The target was a DUF2917 domain-containing protein from Aquabacterium sp.

Target sequence: MPTPSWHCLPSGGVLRLSLRQGEVLLVRRGRLWLTREGDAVDHLLEAGRGHVSTCAESVVVEAVGAQPCGFERHSVCAVAGSGVVSAAGRG

Starting nanobody (VHH), numbered sequentially along the chain: QVQLQESGGGLVQAGGSLRLSCAASGRTDSIFLMAWFRQTPGKEREFVAAIIVDNNRPLYADSVKGRLTISRGNAKNTVSLQMNVLKPDDTAVYYCAALEFDRYESTYYWGQGTQVTVSS

Modelled complex:
């Protein structure tokens, strides 16, 4: 059972994340600008949208616009593999 | 609540093809993505493919690109995994997963898995 971690970035806040294959970022509020390491293409994720990592990767995310961004990180591999528990519990 | 029902697993010769299906039932209006994972004994569960329900956008692990294809079924929040040019290394239990995303919470649901065995 995946246990997502919750992140809240103030407007303009930046966070670097190391994602494993199969991890999902879900934007619940605000807008998240996502840049993959080594890739010139940026991705804008609005509330209700998400990013699925197809490989181990480093990404930089930024809360853009006037509002803060709330998003979840779901580590599906941790649920499937070793019984490692990610952050926040069931809703 | 979401229930996932997998079908289509079985025994197949190397080089053959197999199509897995997964149907979601229950509260399906908030499903964000449906995905396939696979697992061999003694190893971690491996991401295979996902499809984002909103726009039917498929995503694949690098290890399966070109041989496995995820697609939406006809209706009823169904996804299929078409598996071509199968190799013994594709032998695994294949799990369907769905990620529900509603205004209050997000929840993963898992099927019980279906065995795929590829013989020489």
């Amino acid at each position: 059972m995946p246990t997502p971690s919750w992140h809240c970035l103030p407007s303009g806040g930046v966070l670097r994340l190391s994602l494993r294959q199969g991890e999902v970022l879900l934007v619940r509020r605000g807008r998240l600008w996502l840049t993959r390491e080594g890739d010139a293409v940026d991705h804008l994720l609005e509330a209700g949208r998400g990013h699925v990592s197809t490989c181990a990767e480093s990404v930089v995310v930024e809360a853009v616009g006037a509002q803060p961004c709330g998003f979840e990180r779901h580590s599906v591999c941790a649920v499937a593999g070793s019984g490692v528990v990610s952050a926040a519990g069931r809703g | 609540q979401v229930q996932l029902q997998e079908s289509g697993g079985g025994l197949v010769q190397a080089g053959g093809s197999l199509r897995l299906s997964c149907a979601a039932s229950g509260r399906t209006d908030s499903i964000f993505l449906m995905a396939w994972f696979r697992q061999t004994p003694g190893k971690e569960r491996e991401f295979v493919a996902a499809i984002i329900v909103d726009n039917n956008r498929p995503l694949y692990a690098d290890s399966v690109k070109g041989r496995l294809t995820i697609s939406r079924g006809n209706a009823k929040n169904t996804v299929s995994l078409q598996m071509n040019v199968l190799k013994p290394d594709d032998t695994a239990v294949y799990y369907c997963a769905a990620l529900e995303f509603d205004r209050y919470e997000s929840t993963y649901y898992w099927g019980q898995g279906t065995q795929v065995t590829v013989s020489s």

All structures and outcomes here came from a prediction model, not from measurement, and real binding may differ.

Trial 1 made the edit L99D in the binder's CDR3, and predicted affinity was lower. L99 had rested against V24 and L26, hydrophobic residues on a target strand, whereas the aspartate variant could not be placed with confidence. A charged carboxylate was probably a poor match for that nonpolar surface. The starting design remained the parent sequence.

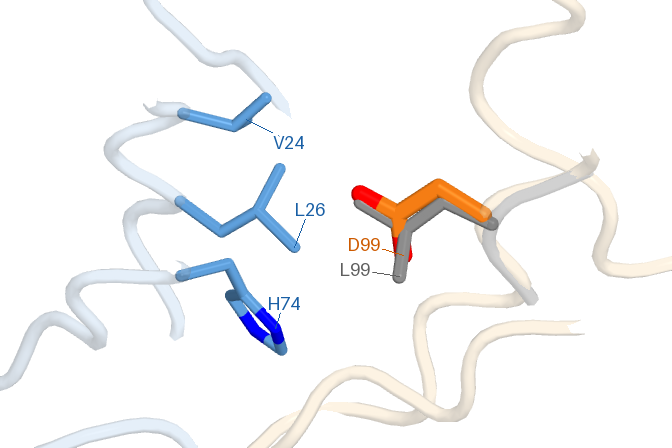
L99D laid onto the earlier design's pose near target V24, L26 and H74, with the old side chain in gray, the new one in orange and target residues in blue. Here and below, any dashes link polar atoms that lie close in one sampled model; the discussion ignores those that don't recur across predictions.

Trial 2, R57K in CDR2, was favored by the calculation. Neither arginine nor lysine kept a steady contact with the target, although binder L99 gained packing against target H74. The edit preserved the positive charge, and the contacts offered no direct reason for the gain. R57K was carried into the parent sequence.

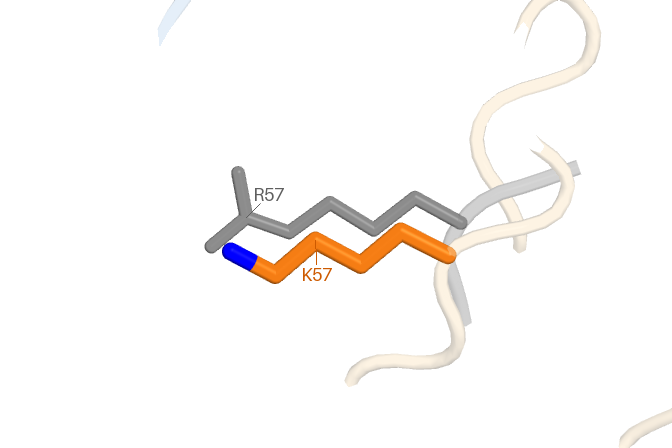
R57K, with no target residue close enough to be drawn.

In trial 3, Y108K in CDR3 gave a much lower predicted affinity. The tyrosine had lain against target H74, and with lysine the model found no reliable binding arrangement. A flexible, charged chain presumably could not stand in for the tyrosine at this site.

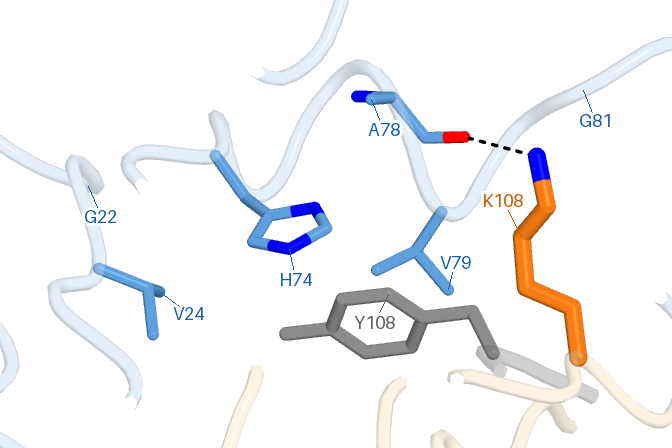
Y108K with nearby target residues, including V24, H74 and V79.

Trial 4 tried Y108L, which the calculation disfavored. Leucine packed against target V76 instead of H74, the binder shifted, and its framework residue F47 picked up target T54. Hydrophobic character alone seemed insufficient to replace the tyrosine, so Y108 stayed.

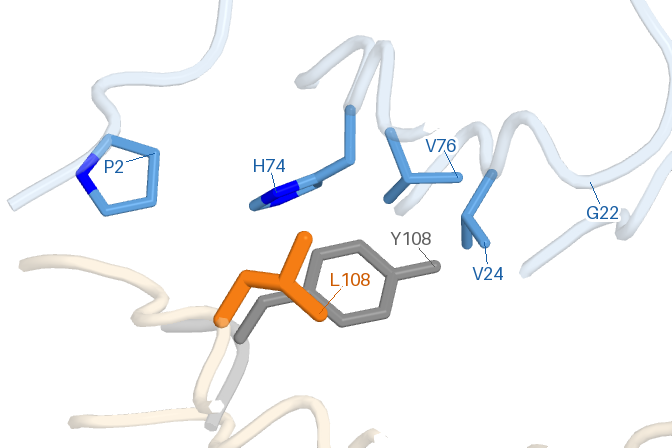
Y108L with target residues including V24, H74 and V76.

Trial 5 combined L99T and S106T in CDR3, and predicted affinity was far lower. In the parent sequence, L99 packed against target V24, L26 and H74, while S106 hydrogen-bonded to target E72 and H74. The variant had no dependable pose. Threonine could have covered the hydrophobic patch less well at 99 or crowded the hydrogen bonds at 106, but the two effects could not be separated.

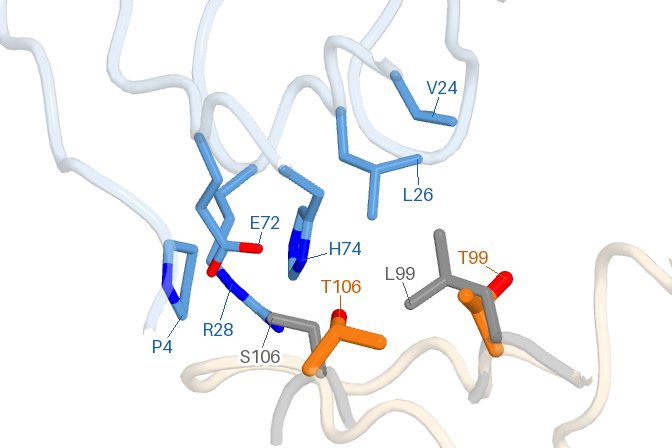
L99T and S106T laid onto the earlier design's pose, near target residues including V24, L26, E72 and H74.

With I52L in CDR2, trial 6 left predicted affinity essentially unchanged. Leucine packed against target V52 just as isoleucine had. The pose moved, with binder L59 gaining target Q21 and binder L99 losing target H74. Either aliphatic shape appeared to suit the valine, and the parent sequence kept I52.

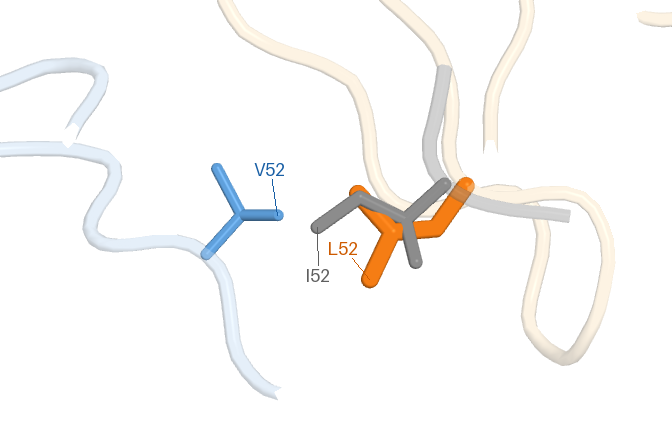
I52L beside target V52, with the old binder laid onto the new pose.

Trial 7 paired I52V with Y108K and was disfavored by the calculation. The binder's new valine still met target V52, but K108 gave up target H74 and only grazed S82, V84, V85 and S86 near the target's C-terminus. In the shifted pose, binder F101 and R103 lost their packing and backbone hydrogen bond, respectively, with target R28, and met target R49 and A47. Since Y108K had also been disfavored alone, it was the likelier cause.

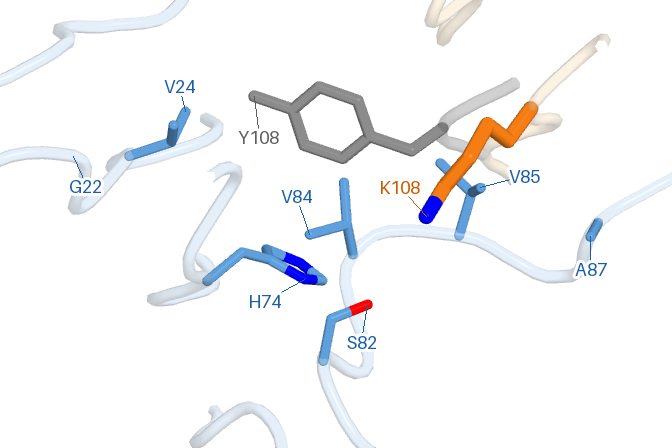
Y108K with target residues including H74, S82, V84 and V85.

For trial 8, E105K in CDR3, predicted affinity was higher. Both side chains only brushed target R28, while the binder's framework gained packing, E44 against target C77 and F47 against target T54. Local electrostatics did not explain the result, since a negative charge near an arginine had become positive. E105K joined R57K in the parent sequence.

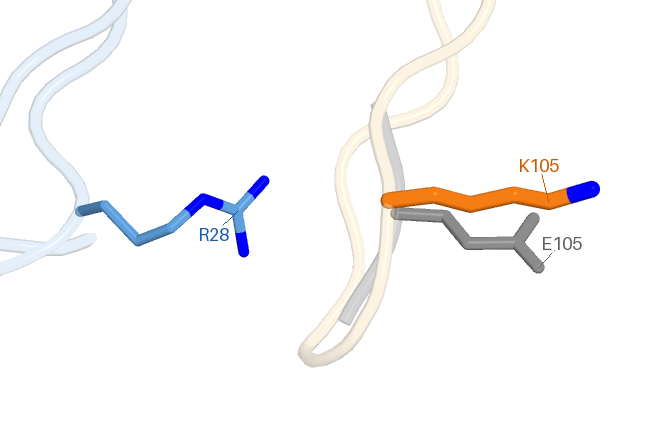
E105K beside target R28.

The calculation strongly disfavored Y108R in trial 9. The tyrosine, which in this parent sequence packed against target V76, gave way to an arginine that hydrogen-bonded to the backbone of target S75 and A78. The binder shifted: its F32 gained target V24 and V52, and its L33 traded target V24 for V76. Binder F37 left target V76, and binder E44 lost a salt bridge to target R20. The new hydrogen bonds apparently did not make up for the disturbed interface.

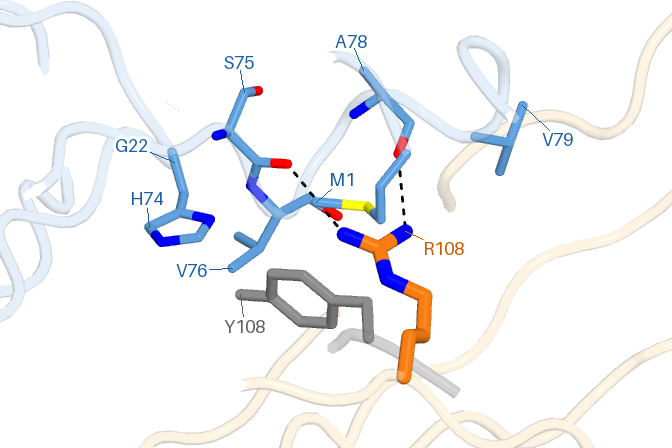
Y108R with target residues including H74, S75, V76 and A78.

Trial 10 introduced P58T in CDR2 and Y104I in CDR3, a pair that the calculation favored. P58 had made no steady contact, and T58 lightly touched target T54. Y104 had only skimmed target R28, whereas I104 formed a backbone hydrogen bond to it, which suggested a change in how the loop sat.

The pose moved, bringing binder F32 onto target V52 and binder F47 onto V76 and C77 in the target's helix. Binder L33 lost target V24, and binder E44 lost target R20 and C77. Neither edit could be credited alone, and both entered the parent sequence.

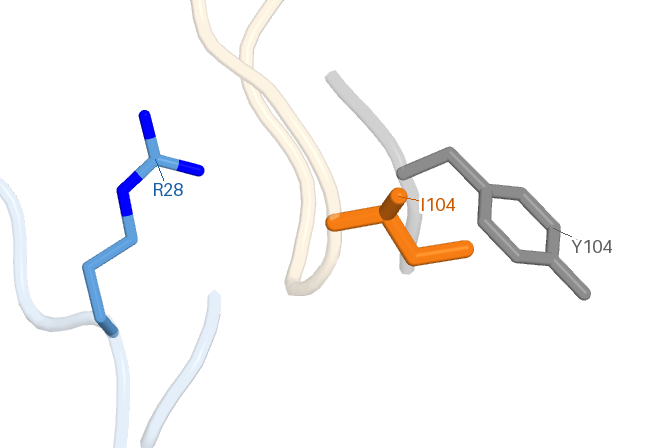
Y104I beside target R28.

In trial 11, Y108F made predicted affinity much lower. In the updated parent sequence, Y108 hydrogen-bonded to target H74 and packed against target H74, V76 and V79. Phenylalanine kept only a glancing contact with V79. The pose shifted, giving binder S106 a hydrogen bond to target H74 and moving binder K57 away from the like charge of target R36. As the edit removed only a hydroxyl, that group probably helped seat the ring.

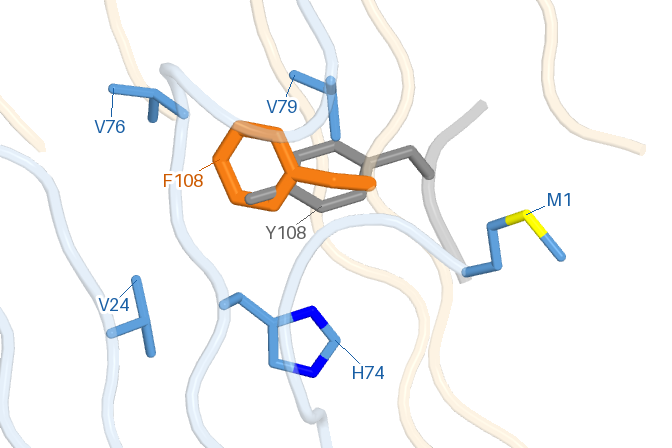
Y108F with target residues including H74, V76 and V79.

Trial 12, D102G in CDR3 together with Y108F, was heavily disfavored by the calculation. D102 had had little contact with target R28, and G102 formed a backbone hydrogen bond to it. F108 retained target V76 but lost H74 and V79. Among other changes, binder L99 gained target H74, while binder L59 and F101 lost target Q21 and R49, respectively. Whatever the glycine contributed, it did not offset the loss already predicted for Y108F alone.

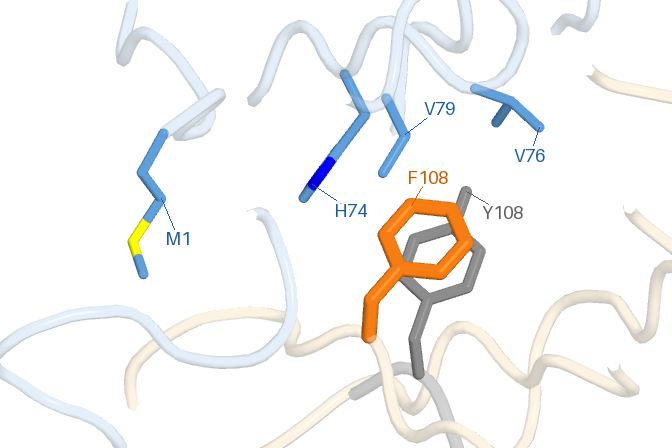
Y108F near target M1, H74, V76 and V79.

Predicted affinity was far lower in trial 13, which joined L33E in CDR1 to L59G in CDR2. L33 had made light contact with target V24, V52 and V76, and L59 had packed against target Q21. The model could not settle on a pose for the variant. Placing a charge near valines and removing a packing side chain were both plausible causes.

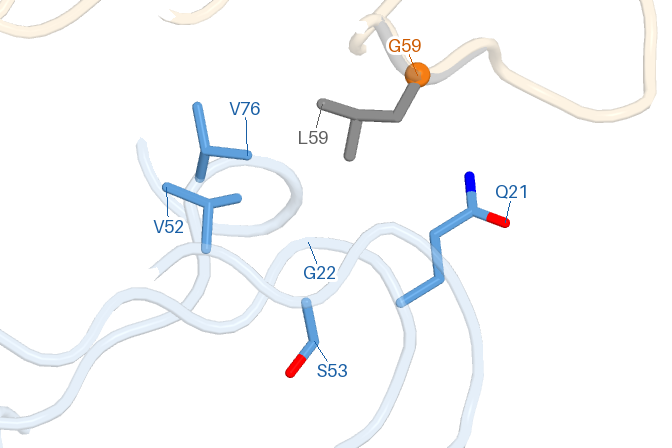
L59G laid onto the earlier design's pose, near target residues including Q21, G22 and V52.

T107E in CDR3, trial 14, was neutral in the calculation. Neither threonine nor glutamate had a lasting contact with the target, which probably explained why a charge was tolerated right next to binder Y108. The edit was not kept.

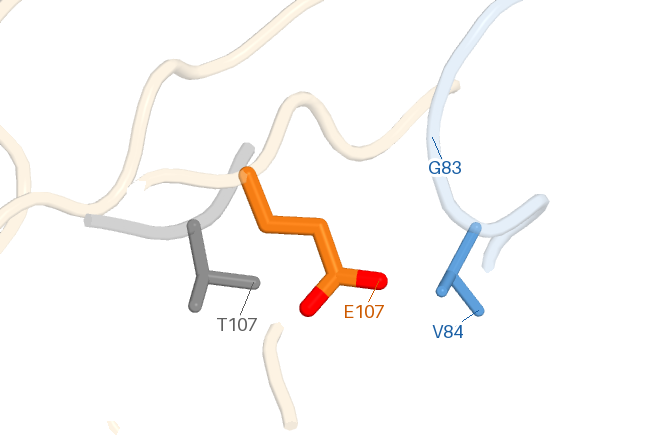
T107E near target G83 and V84.

Trial 15 combined D29S in CDR1 with Y108F, and predicted affinity was again much lower. Position 29 made no steady contact as either residue. F108 packed against target H74 and V76 but lost the hydrogen bond and the contact with target V79. In the shifted pose, binder F47 traded target V76 for Q21, and binder F32 left target V52. Even with the ring against the histidine, the missing hydroxyl remained the likeliest explanation.

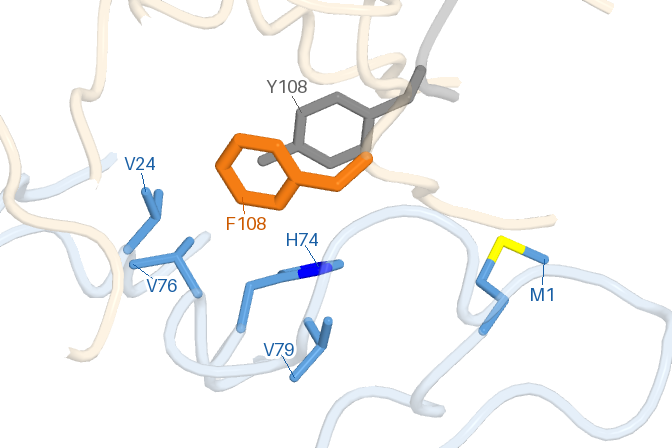
Y108F among target M1, V24, H74, V76 and V79.

Predicted affinity stayed about level in trial 16, N55D in CDR2. Neither side chain engaged the target steadily, so the added negative charge seemed to have little to attract or repel. The parent sequence kept N55.

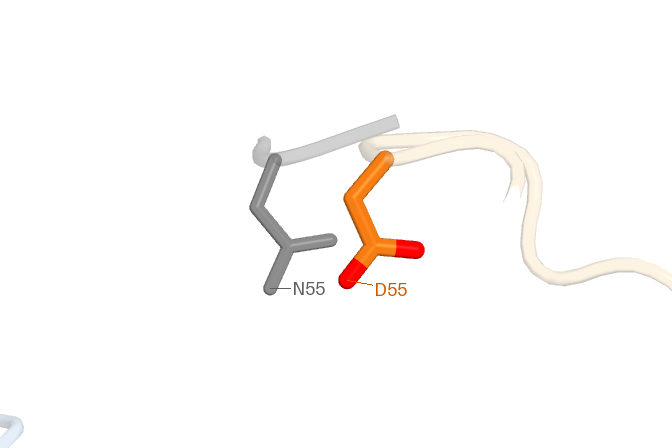
N55D, with no target residue within drawing range.

Trial 17 made the edit L59Q, which the calculation strongly disfavored. Leucine had packed against Q21 in a target loop, and the glutamine variant had no trustworthy pose. Although its partner was polar, position 59 appeared to need a nonpolar side chain, perhaps to lie along the methylene groups of Q21. This also fitted the outcome with L59G in trial 13.

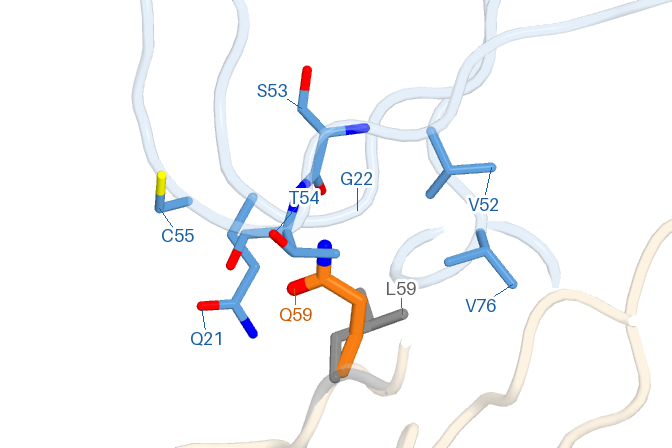
L59Q laid onto the earlier design's pose, near target residues including Q21, V52 and T54.

In trial 18, N56G in CDR2 and Y108W together gave a far lower predicted affinity. Position 56 had no steady contact before or after. Tryptophan kept the packing against target V76 and V79 but neither packed against nor hydrogen-bonded to target H74, and binder L59 lost target Q21. The larger ring probably could not reproduce the tyrosine's geometry, though an effect of the glycine could not be excluded.

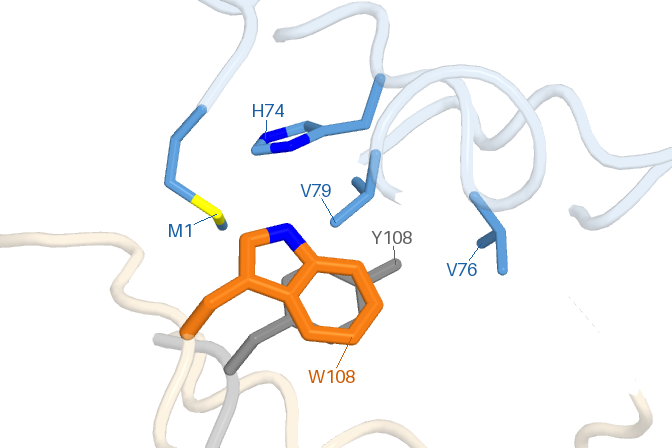
Y108W with target M1, H74, V76 and V79.

Y108N, in trial 19, was sharply disfavored by the calculation. Where tyrosine had hydrogen-bonded to target H74 and covered H74, V76 and V79, asparagine left the complex without a reliable pose. Its amide could form hydrogen bonds in principle, but it presumably lacked the reach and packing surface of the tyrosine.

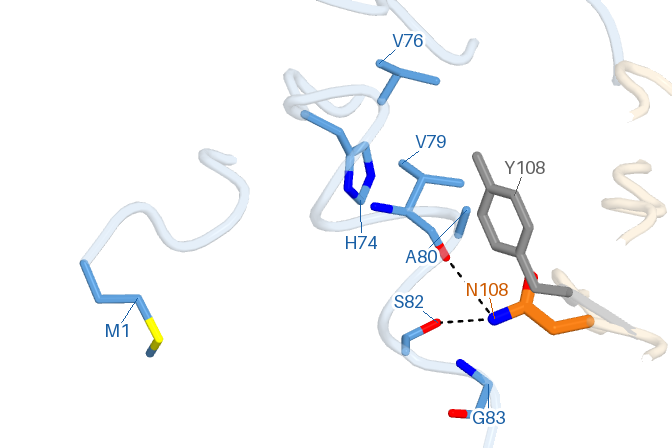
Y108N with target residues including H74, V76 and V79.

The best design overall was the parent sequence established in trial 10, carrying R57K, P58T, Y104I and E105K. Its predicted affinity was far higher than that of the starting design, and its interface was modelled with moderate confidence.

Final sequence: QVQLQESGGGLVQAGGSLRLSCAASGRTDSIFLMAWFRQTPGKEREFVAAIIVDNNKTLYADSVKGRLTISRGNAKNTVSLQMNVLKPDDTAVYYCAALEFDRIKSTYYWGQGTQVTVSS

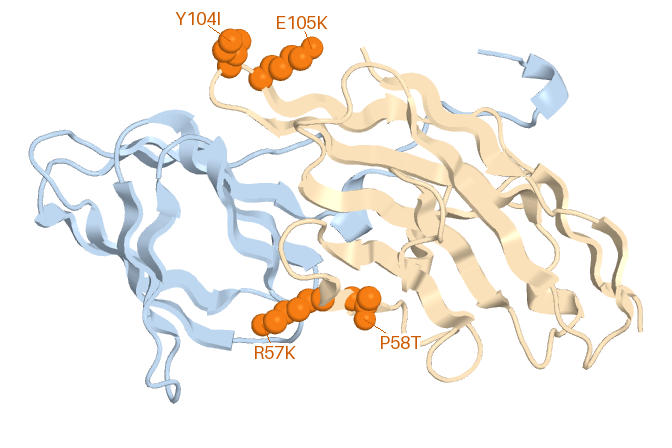
The whole final complex, with the target in pale blue, the binder in pale orange and the side chains that differ from the start as orange spheres.

Against this target, the predictions most clearly favored tyrosine at binder position 108, with its ring against target H74, V76 and V79 and a hydrogen bond to H74. They also favored leucine at 59, against target Q21, and leucine at 99, which lay on target V24 and L26 in the earlier poses. Isoleucine and leucine served equally at 52, against target V52.

Aromatic binder residues, left unedited, carried much of the remaining modelled interface. F32 covered target V24, L26, G50 and V52, F101 lay against target L26, R28, G48 and R49, and F47 and W110 met the target's helix. Hydrogen bonds ran from the backbone of binder Y60 to target Q21, from the backbone of binder I104 to target R28, and from binder S106 to target R28 and E72.

The favored edits all fell at positions with little or no direct contact beforehand, and their reasons were largely unclear, particularly as binder K57 ended up near the like charge of target R36. Acidic residues were tolerated at binder positions 55 and 107. The predictions argued against every replacement tried for Y108, including other aromatics, and against exchanging L59 or L99 for the polar or charged side chains tried there.